Biochemist: The target is the viral A-type inclusion protein from a Saprospiraceae bacterium, possibly just one domain of it: MRITLFLLISFFCSCNEKQKAAEPAQNPLYEEVMAIHDQVMPEMTTIHNLKKDLKALEKPETKDIILAQVKGLNDADEAMMTWMAAFKVPEDKTQEEAYLLLEKEKIKQVSDLMYASMESAKKMIDSLQIQNK

The starting antibody Fv, numbered sequentially along each chain, is: VH: EVQLQESGPSLVKPSQTLSLTCSVTGDSVSDGYWSWIRKFPGNKLEYMGYISSRGSTFYHPSLKSRISITRDTSKNQHYLQLSSVTTEDTATYYCANLLFGYWGEGTLVTVSA VL: DIVLTQSPATLSVTPGDSVSLSCRASQSVSRRLHWYQQKSHESPRLLIKYASTLESGIPSRFSGSGSGTDFTLSINSVETEDFGMYFCQQHDTLLYTFGGGTKLEIK

A model of the two together, with the target as the first chain:
């Protein structure tokens, strides 16, 4: 009687703690998706600053190439905001895994686009700064 | 340094459209995400929405039928319009760029007959 | 909507005291939480981003901790310029939400 009661109480306390920690938003695959988002999201400020740097280097002869770089940066940060606006884990648990696998690929593509746009802009800035010297 | 400043009428009558201007210096309205936030009496803050670098908008679902956020990149300004206001829209309105933590000083708008 | 509950509502202290302000989220936001300071008649000022990253130009006596649902802003040795309102903001979704604030006032 006493041992059975203690085991039941301990088991319920353990289950309650695990149940609190095992919310749907803490699915391991959800955390993988959000890890990609969280790693690249701070680079939104980098993208913004690169646009400012490019515009500060603009001359009449470089206007078109700078506008093209700025457009690429704008496309990249818009892709992130569009992804965030559409991201909603379905309430139907049977569809959750397939949804999260698809969204993992989408956020990876957004991440790749953001890093590619930043790399391209940094190379252009370096080139323009050498020419302005 | 980036500075944001709200301007517009401080008193609006019920059923009218509230119109506010955010003037931005030190950054370009065409290159960021420019938001409106309001603070109700009692210090409750509500995110209202943004306009993006491409000019696309996102609006809080509760405001979607009444809100418009627009911009004029030649004036480096963005705008809030909130239609069919009631006394419950009385608040201090802020423009902001939340990505950088930039906020305007805020402007109190009172909706009263 | 993600509800952020801040406590206490008001905290009365003497300069030199160390304090902690609490923000609790209704669901996990991982580390996607910011802390702001707002003094009377001033704009909100970003202090801490991503739960624990100190914003450039903010004094080191400010620190943030927590993850998931429970977050703390700590001020080590409060100075007279620190009195004012403090609020947390989550950015787990585009529907950003804010805490109700904690007023830090002189005793």
């Amino acid at each position: 009687m006493r041992i059975t009661l203690f085991l039941l109480i301990s088991f319920f306390c353990s289950c309650n703690e695990k149940q609190k920690a095992a919310e749907p938003a803490q699915n391991p695959l959800y955390e993988e998706v959000m890890a990609i988002h969280d790693q690249v999201m701070p680079e939104m400020t980098t993208i913004h600053n690169l646009k400012k740097d490019l515009k500060a280097l603009e001359k009449p002869e470089t206007k078109d190439i700078i506008l093209a770089q700025v457009k690429g940066l704008n496309d990249a940060d818009e892709a992130m905001m569009t992804w965030m606006a559409a991201f909603k884990v379905p309430e139907d648990k049977t569809q959750e895994e397939a949804y999260l696998l698809l969204e993992k690929e989408k956020i990876k593509q957004v991440s790749d686009l953001m890093y590619a746009s930043m790399e391209s802009a940094k190379k252009m800035i370096d080139s323009l700064q050498i020419q302005n010297k | 340094e980036v500075q944001l400043q709200e301007s517009g009428p401080s008193l609006v009558k019920p059923s009218q459209t509230l119109s506010l201007t955010c003037s931005v210096t030190g950054d370009s309205v065409s290159d960021g995400y420019w938001s409106w936030i309001r603070k109700f009496p009692g210090n409750k803050l509500e995110y209202m929405g943004y306009i993006s670098s491409r000019g696309s908008t996102f609006y809080h679902p509760s405001l979607k039928s009444r809100i418009s956020i627009t911009r004029d990149t030649s004036k480096n300004q963005h705008y809030l319009q909130l239609s069919s206001v009631t006394t419950e829209d009385t608040a201090t309105y802020y423009c902001a760029n939340l990505l950088f933590g930039y906020w305007g000083e805020g402007t109190l708008v009172t909706v009263s007959a | 909507d993600i509800v952020l509950t801040q406590s206490p509502a008001t905290l009365s202290v003497t300069p030199g005291d160390s304090v902690s302000l609490s923000c609790r989220a209704s669901q996990s936001v991982s580390r996607r939480l910011h802390w702001y300071q707002q003094k009377s008649h001033e704009s909100p000022r970003l202090l801490i981003k991503y739960a624990s990253t100190l914003e450039s130009g903010i004094p080191s006596r400010f620190s943030g901790s927590g993850s998931g649902t429970d977050f703390t802003l700590s001020i080590n040795s409060v100075e007279t310029e620190d009195f004012g309102m403090y609020f947390c903001q989550q950015h787990d979704t585009l529907l950003y939400t804010f805490g109700g604030g904690t007023k830090l006032e002189i005793k």

Structural biologist: All the structures and mutation effects here are inferred from computer predictions, and none is measured.

Biochemist: How would heavy S30Y/Y33R/F100S change engagement with the target?

Structural biologist: Heavy S30 hydrogen-bonds to target K55. Heavy Y33 hydrogen-bonds to target D77 and E78 and lies against D77 and M81, while heavy F100 rests on target T45 and H48. Predicted engagement is far weaker, so the starting design remains our template. The mutant cannot be placed reliably on the target. Losing both aromatic rings may be costly, but no single mutation can be blamed.

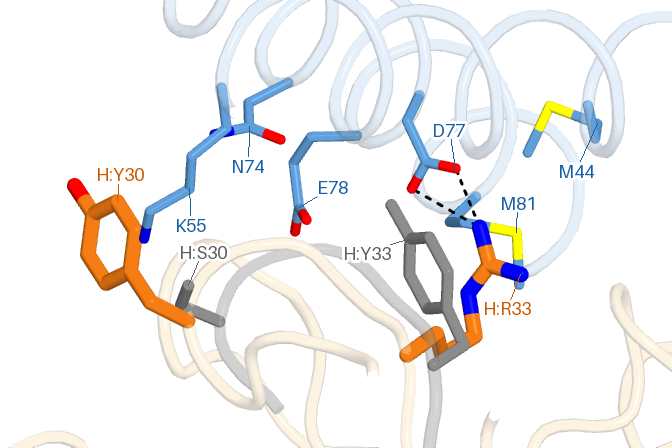
Heavy Y33R and S30Y near target K55, D77, E78 and M81, with old side chains gray, new ones orange and target residues blue. Only one of the repeated predictions is pictured each time, with dashes for its possible hydrogen bonds; the description keeps to bonds found in a majority of the models.

Biochemist: Is heavy F100L with light H91G predicted to strengthen or weaken binding?

Structural biologist: Heavy F100 covers target T45 and H48, and light H91 has no lasting contact. The pair is predicted to strengthen binding and becomes the template. Leucine keeps the same partners, and glycine makes no steady contact. Heavy D27 gains a salt bridge to target K52 and heavy F58 reaches target A85, though heavy D31 and S53 lose hydrogen bonds. Smaller side chains may let the loops settle differently, but the credit belongs to the pair.

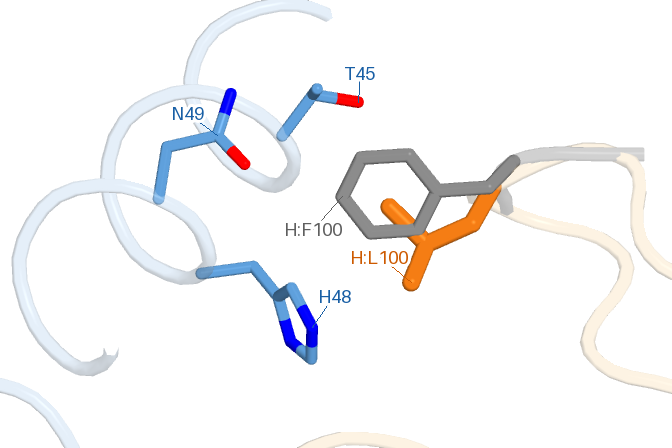
Heavy F100L beside target T45, H48 and N49.

Biochemist: Explain briefly how heavy S52L/R54K with light Y50V changes binding.

Structural biologist: Heavy S52 hydrogen-bonds to target E78. Heavy R54 forms a salt bridge with target D75, touches N74 and E78, and bonds to the backbone of K71. Light Y50 leans on target P42. The mutations erode predicted binding. Lysine keeps the salt bridge, but leucine only presses against E78 and M81, and valine falls out of contact. Heavy Y33 also lets go of target D77. Replacing a hydroxyl with hydrocarbon beside an acid probably contributes.

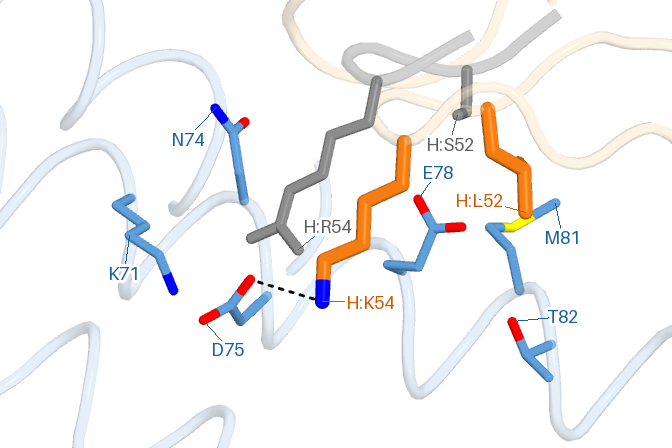
Heavy R54K and S52L near target K71, D75, E78 and M81.

Biochemist: What would heavy S30N/S53D do to engagement?

Structural biologist: In the template, heavy S30 only grazes target K55, and heavy S53 brushes target N74 and E78. Modelled engagement weakens. Asparagine finds no steady partner. Aspartate forms a salt bridge with target K51 but also sits near D77, and heavy Y33 and S52 lose hydrogen bonds to the target's acidic patch. Repulsion may outweigh the new bridge.

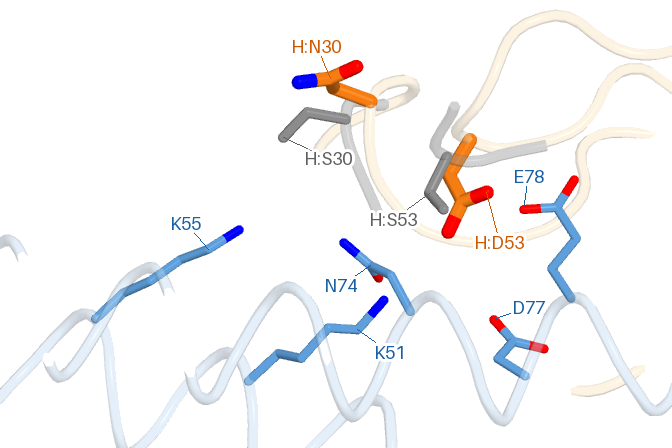
Heavy S53D and S30N near target K51, K55, D77 and E78.

Biochemist: Should we expect stronger or weaker binding from heavy R54E/L100E with light L94F?

Structural biologist: Heavy R54 pairs with target D75, heavy L100 sits on target T45 and H48, and light L94 on target M84 and A85. Predicted binding is much weaker. Heavy E54 puts a like charge near D75, heavy E100 loses T45, and light F94 adds M81. Either glutamate could be responsible, and the larger ring is not cleared either.

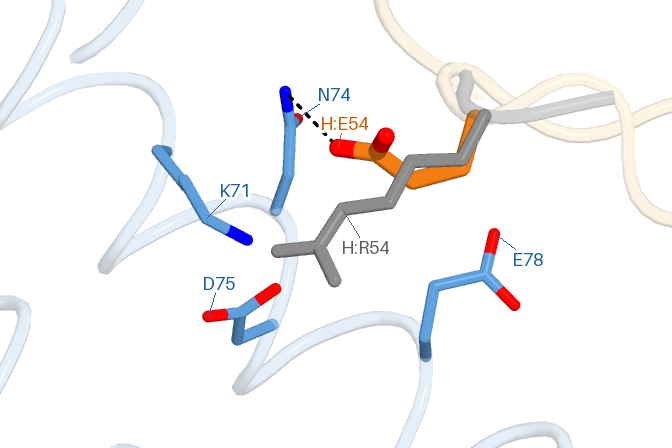
Heavy R54E among target K71, N74, D75 and E78.

Biochemist: How does heavy L100N alone affect binding?

Structural biologist: The leucine spans target T45 and H48. The mutation erodes predicted binding. Asparagine retains H48 but loses T45, and new hydrogen bonds from heavy G26 and D31 don't compensate. Since the two side chains are similar in size, I infer that this spot prefers a nonpolar one, which also fits the serine and glutamate mutants.

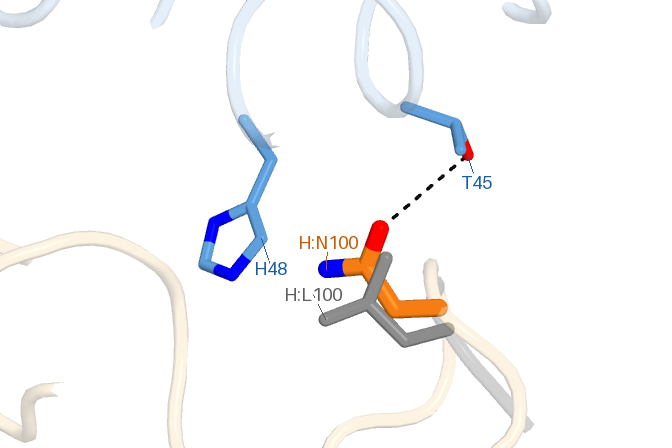
Heavy L100N beside target T45 and H48.

Biochemist: How would heavy S56K with light R32H change engagement?

Structural biologist: Heavy S56 skims target E78. Light R32 lies against target M34 and forms a salt bridge with D38. Predicted engagement is about the same, and the template stays. Lysine still only skims E78. Histidine hydrogen-bonds to target H37 and D38 and touches M41, which may make up for the lost bridge.

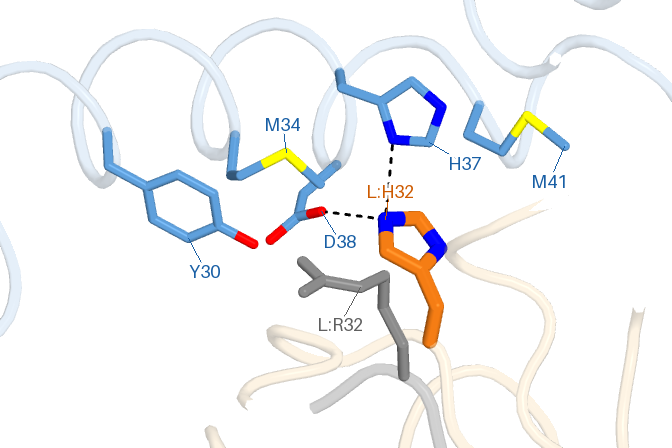
Light R32H near target M34, H37, D38 and M41.

Biochemist: Is heavy Y50M predicted to strengthen or weaken binding?

Structural biologist: That tyrosine rests against target M81. The mutation is predicted to weaken binding. Methionine still touches M81, but heavy Y33 loses hydrogen bonds to target D77 and E78. The rigid ring may support its neighbours in a way a flexible chain cannot.

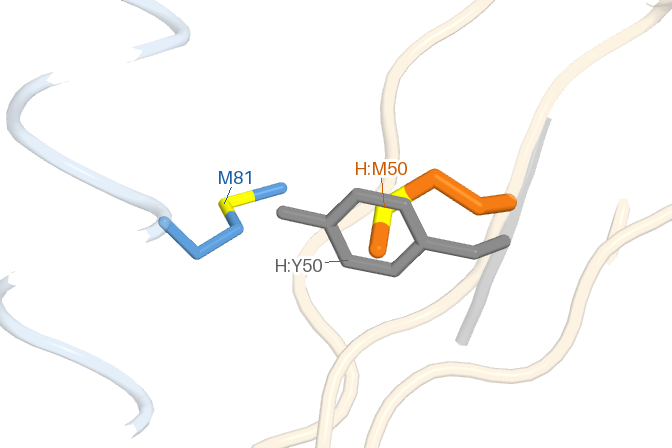
Heavy Y50M beside target M81.

Biochemist: Briefly, what does heavy Y33P do to binding?

Structural biologist: The tyrosine hydrogen-bonds to target D77 and the backbone of E78, and lies against D77 and M81. Proline boosts predicted binding and joins the template. It keeps only the M81 contact, and the antibody shifts. Heavy G26 and D31 gain backbone hydrogen bonds to target K52 and H48, and heavy Y50 bonds to the backbone of M81. A compact residue that stiffens the loop may allow a better fit, so the tyrosine's own bonds appear dispensable.

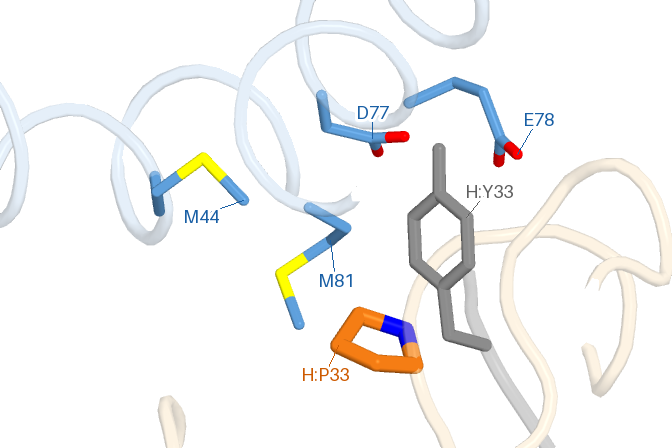
Heavy Y33P near target D77, E78 and M81.

Biochemist: How would light L94A alter engagement?

Structural biologist: The leucine touches target M84 and A85. Computed engagement is essentially unchanged, so the template keeps leucine. Alanine retains only A85, while the pose moves and heavy S53 gains a hydrogen bond to target K51. The M84 contact seems either minor or replaceable.

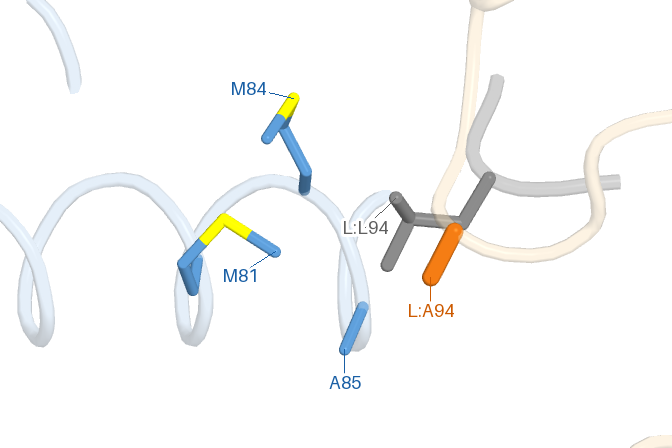
Light L94A near target M81, M84 and A85.

Biochemist: Does light Q27S strengthen or weaken predicted binding?

Structural biologist: That glutamine has no steady contact with the target. Predicted binding stays about the same, and the mutation is not kept. The pose shifts, but serine finds no partner either, as fits a position outside the interface.

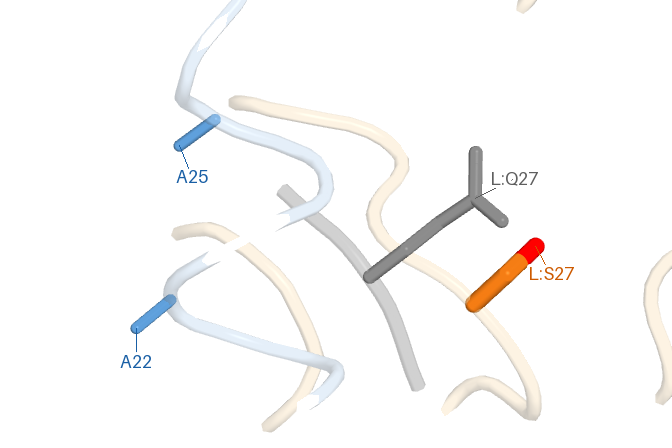
Light Q27S with target A22 and A25.

Biochemist: Sum up how heavy D31G/S53Y/R54K changes binding.

Structural biologist: Heavy D31 makes a backbone hydrogen bond to target H48, touches K51 and forms a salt bridge with K55. Heavy S53 touches target N74 and hydrogen-bonds to D77, and heavy R54 pairs with target D75. The mutations sharply erode predicted binding. Glycine loses the aspartate's contacts, tyrosine keeps N74 without the D77 bond, and lysine preserves the D75 bridge. The pose moves, loosening heavy G26 and D27 from target K52 and H48. I suspect the losses at heavy 31 and 53, though neither is isolated.

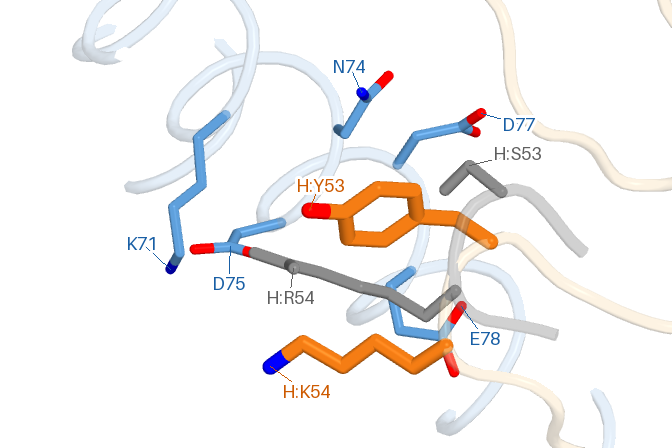
Heavy R54K and S53Y near target N74, D75, D77 and E78.

Biochemist: How would heavy D31H with light R32F/Y50H change engagement?

Structural biologist: Heavy D31 holds target H48, K51 and K55. Light R32 meets target M34 and D38, and light Y50 covers target M41 and P42. Predicted engagement drops steeply. The antibody takes a different pose, with light F32 on target K106 and Q109, light H50 on Q109, and heavy H31 out of contact. Disturbing both chains' footholds together probably undoes the original arrangement.

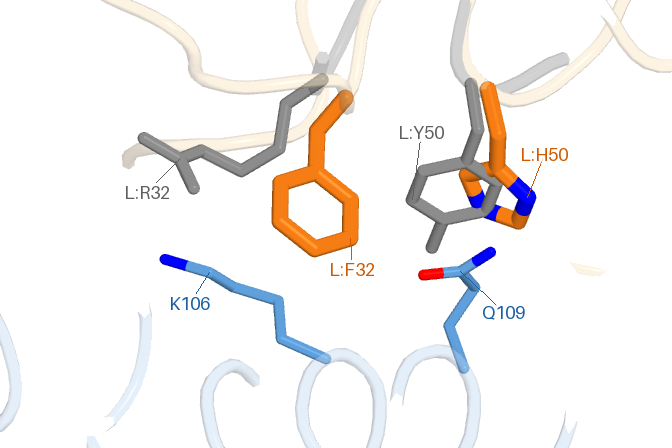
Light R32F and Y50H near target K106 and Q109, with the template superposed on the mutant's pose.

Biochemist: Is heavy G26D/D31W/R54E predicted to strengthen or weaken binding?

Structural biologist: Heavy G26 bonds through its backbone to target K52, and heavy D31 engages target H48, K51 and K55. Heavy R54 pairs with target D75 and touches E78, but lies near the like-charged K71. The mutant is predicted to strengthen binding and becomes the template. Heavy D26 keeps the backbone bond, and tryptophan spreads across target K51, K52 and K55. With a shift in pose, heavy L99 gains a backbone hydrogen bond to target T45. The broad ring plausibly suits the lysines' hydrocarbon stems, which glycine and histidine did not hold in their mutants. Heavy E54 keeps E78 but faces D75 with a like charge, so it may merely be tolerated. None of these mutations is tested alone.

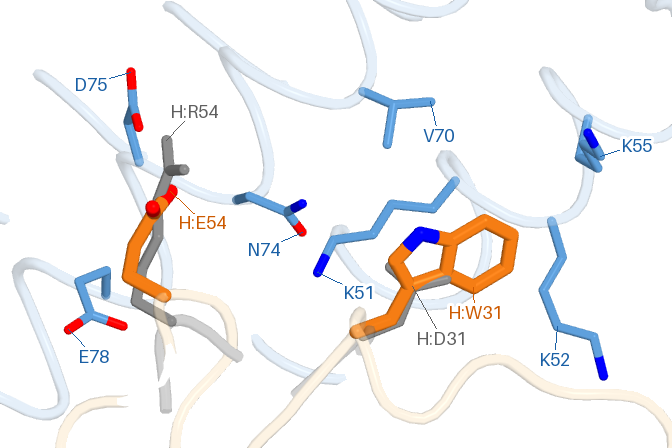
Heavy D31W and R54E near target K51, K52, K55, D75 and E78.

Biochemist: Which design comes out best overall?

Structural biologist: That one, carrying heavy G26D/D31W/Y33P/R54E/F100L and light H91G. Its predicted binding is far better than the starting design's, and its interface is modelled with confidence. The sequence is: VH: EVQLQESGPSLVKPSQTLSLTCSVTDDSVSWGPWSWIRKFPGNKLEYMGYISSEGSTFYHPSLKSRISITRDTSKNQHYLQLSSVTTEDTATYYCANLLLGYWGEGTLVTVSA VL: DIVLTQSPATLSVTPGDSVSLSCRASQSVSRRLHWYQQKSHESPRLLIKYASTLESGIPSRFSGSGSGTDFTLSINSVETEDFGMYFCQQGDTLLYTFGGGTKLEIK

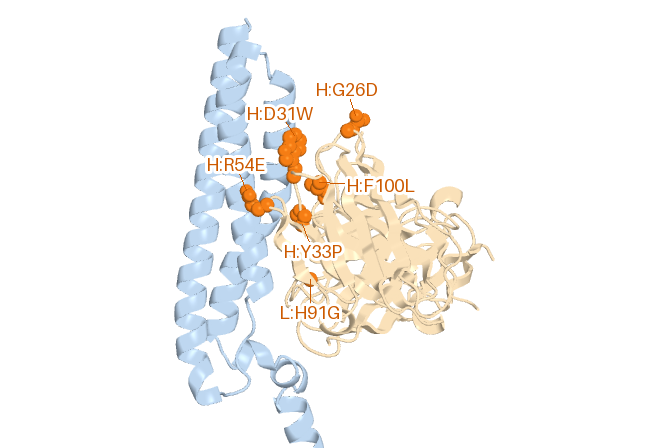
The whole final complex, with the target pale blue, the antibody pale orange and side chains that differ from the start as orange spheres.

Biochemist: So what does this target want from a binder?

Structural biologist: The predictions favor nonpolar side chains on its helical face: leucines at heavy 99 and 100 over target M44, T45 and H48, and a compact proline at heavy 33 with an aromatic heavy Y50 against target M81. Around the target's K51, K52 and K55, the best design combines a broad ring at heavy 31 with an acid at heavy 27. Small hydroxyl residues at heavy 52 and 53 suit target E78 and D77, while a salt bridge to D75 appears optional. On the light chain, the favored pose keeps Y50 on target P42 and a hydrogen-bonding residue at 32 facing target D38, with light 27 and 94 more forgiving.

The predictions argue against a polar residue at heavy 100 or methionine at heavy 50. Less certainly, because those mutations come in groups, they disfavor bulk at heavy 52 or 53, an acid at heavy 53, and changing light 32 and 50 together.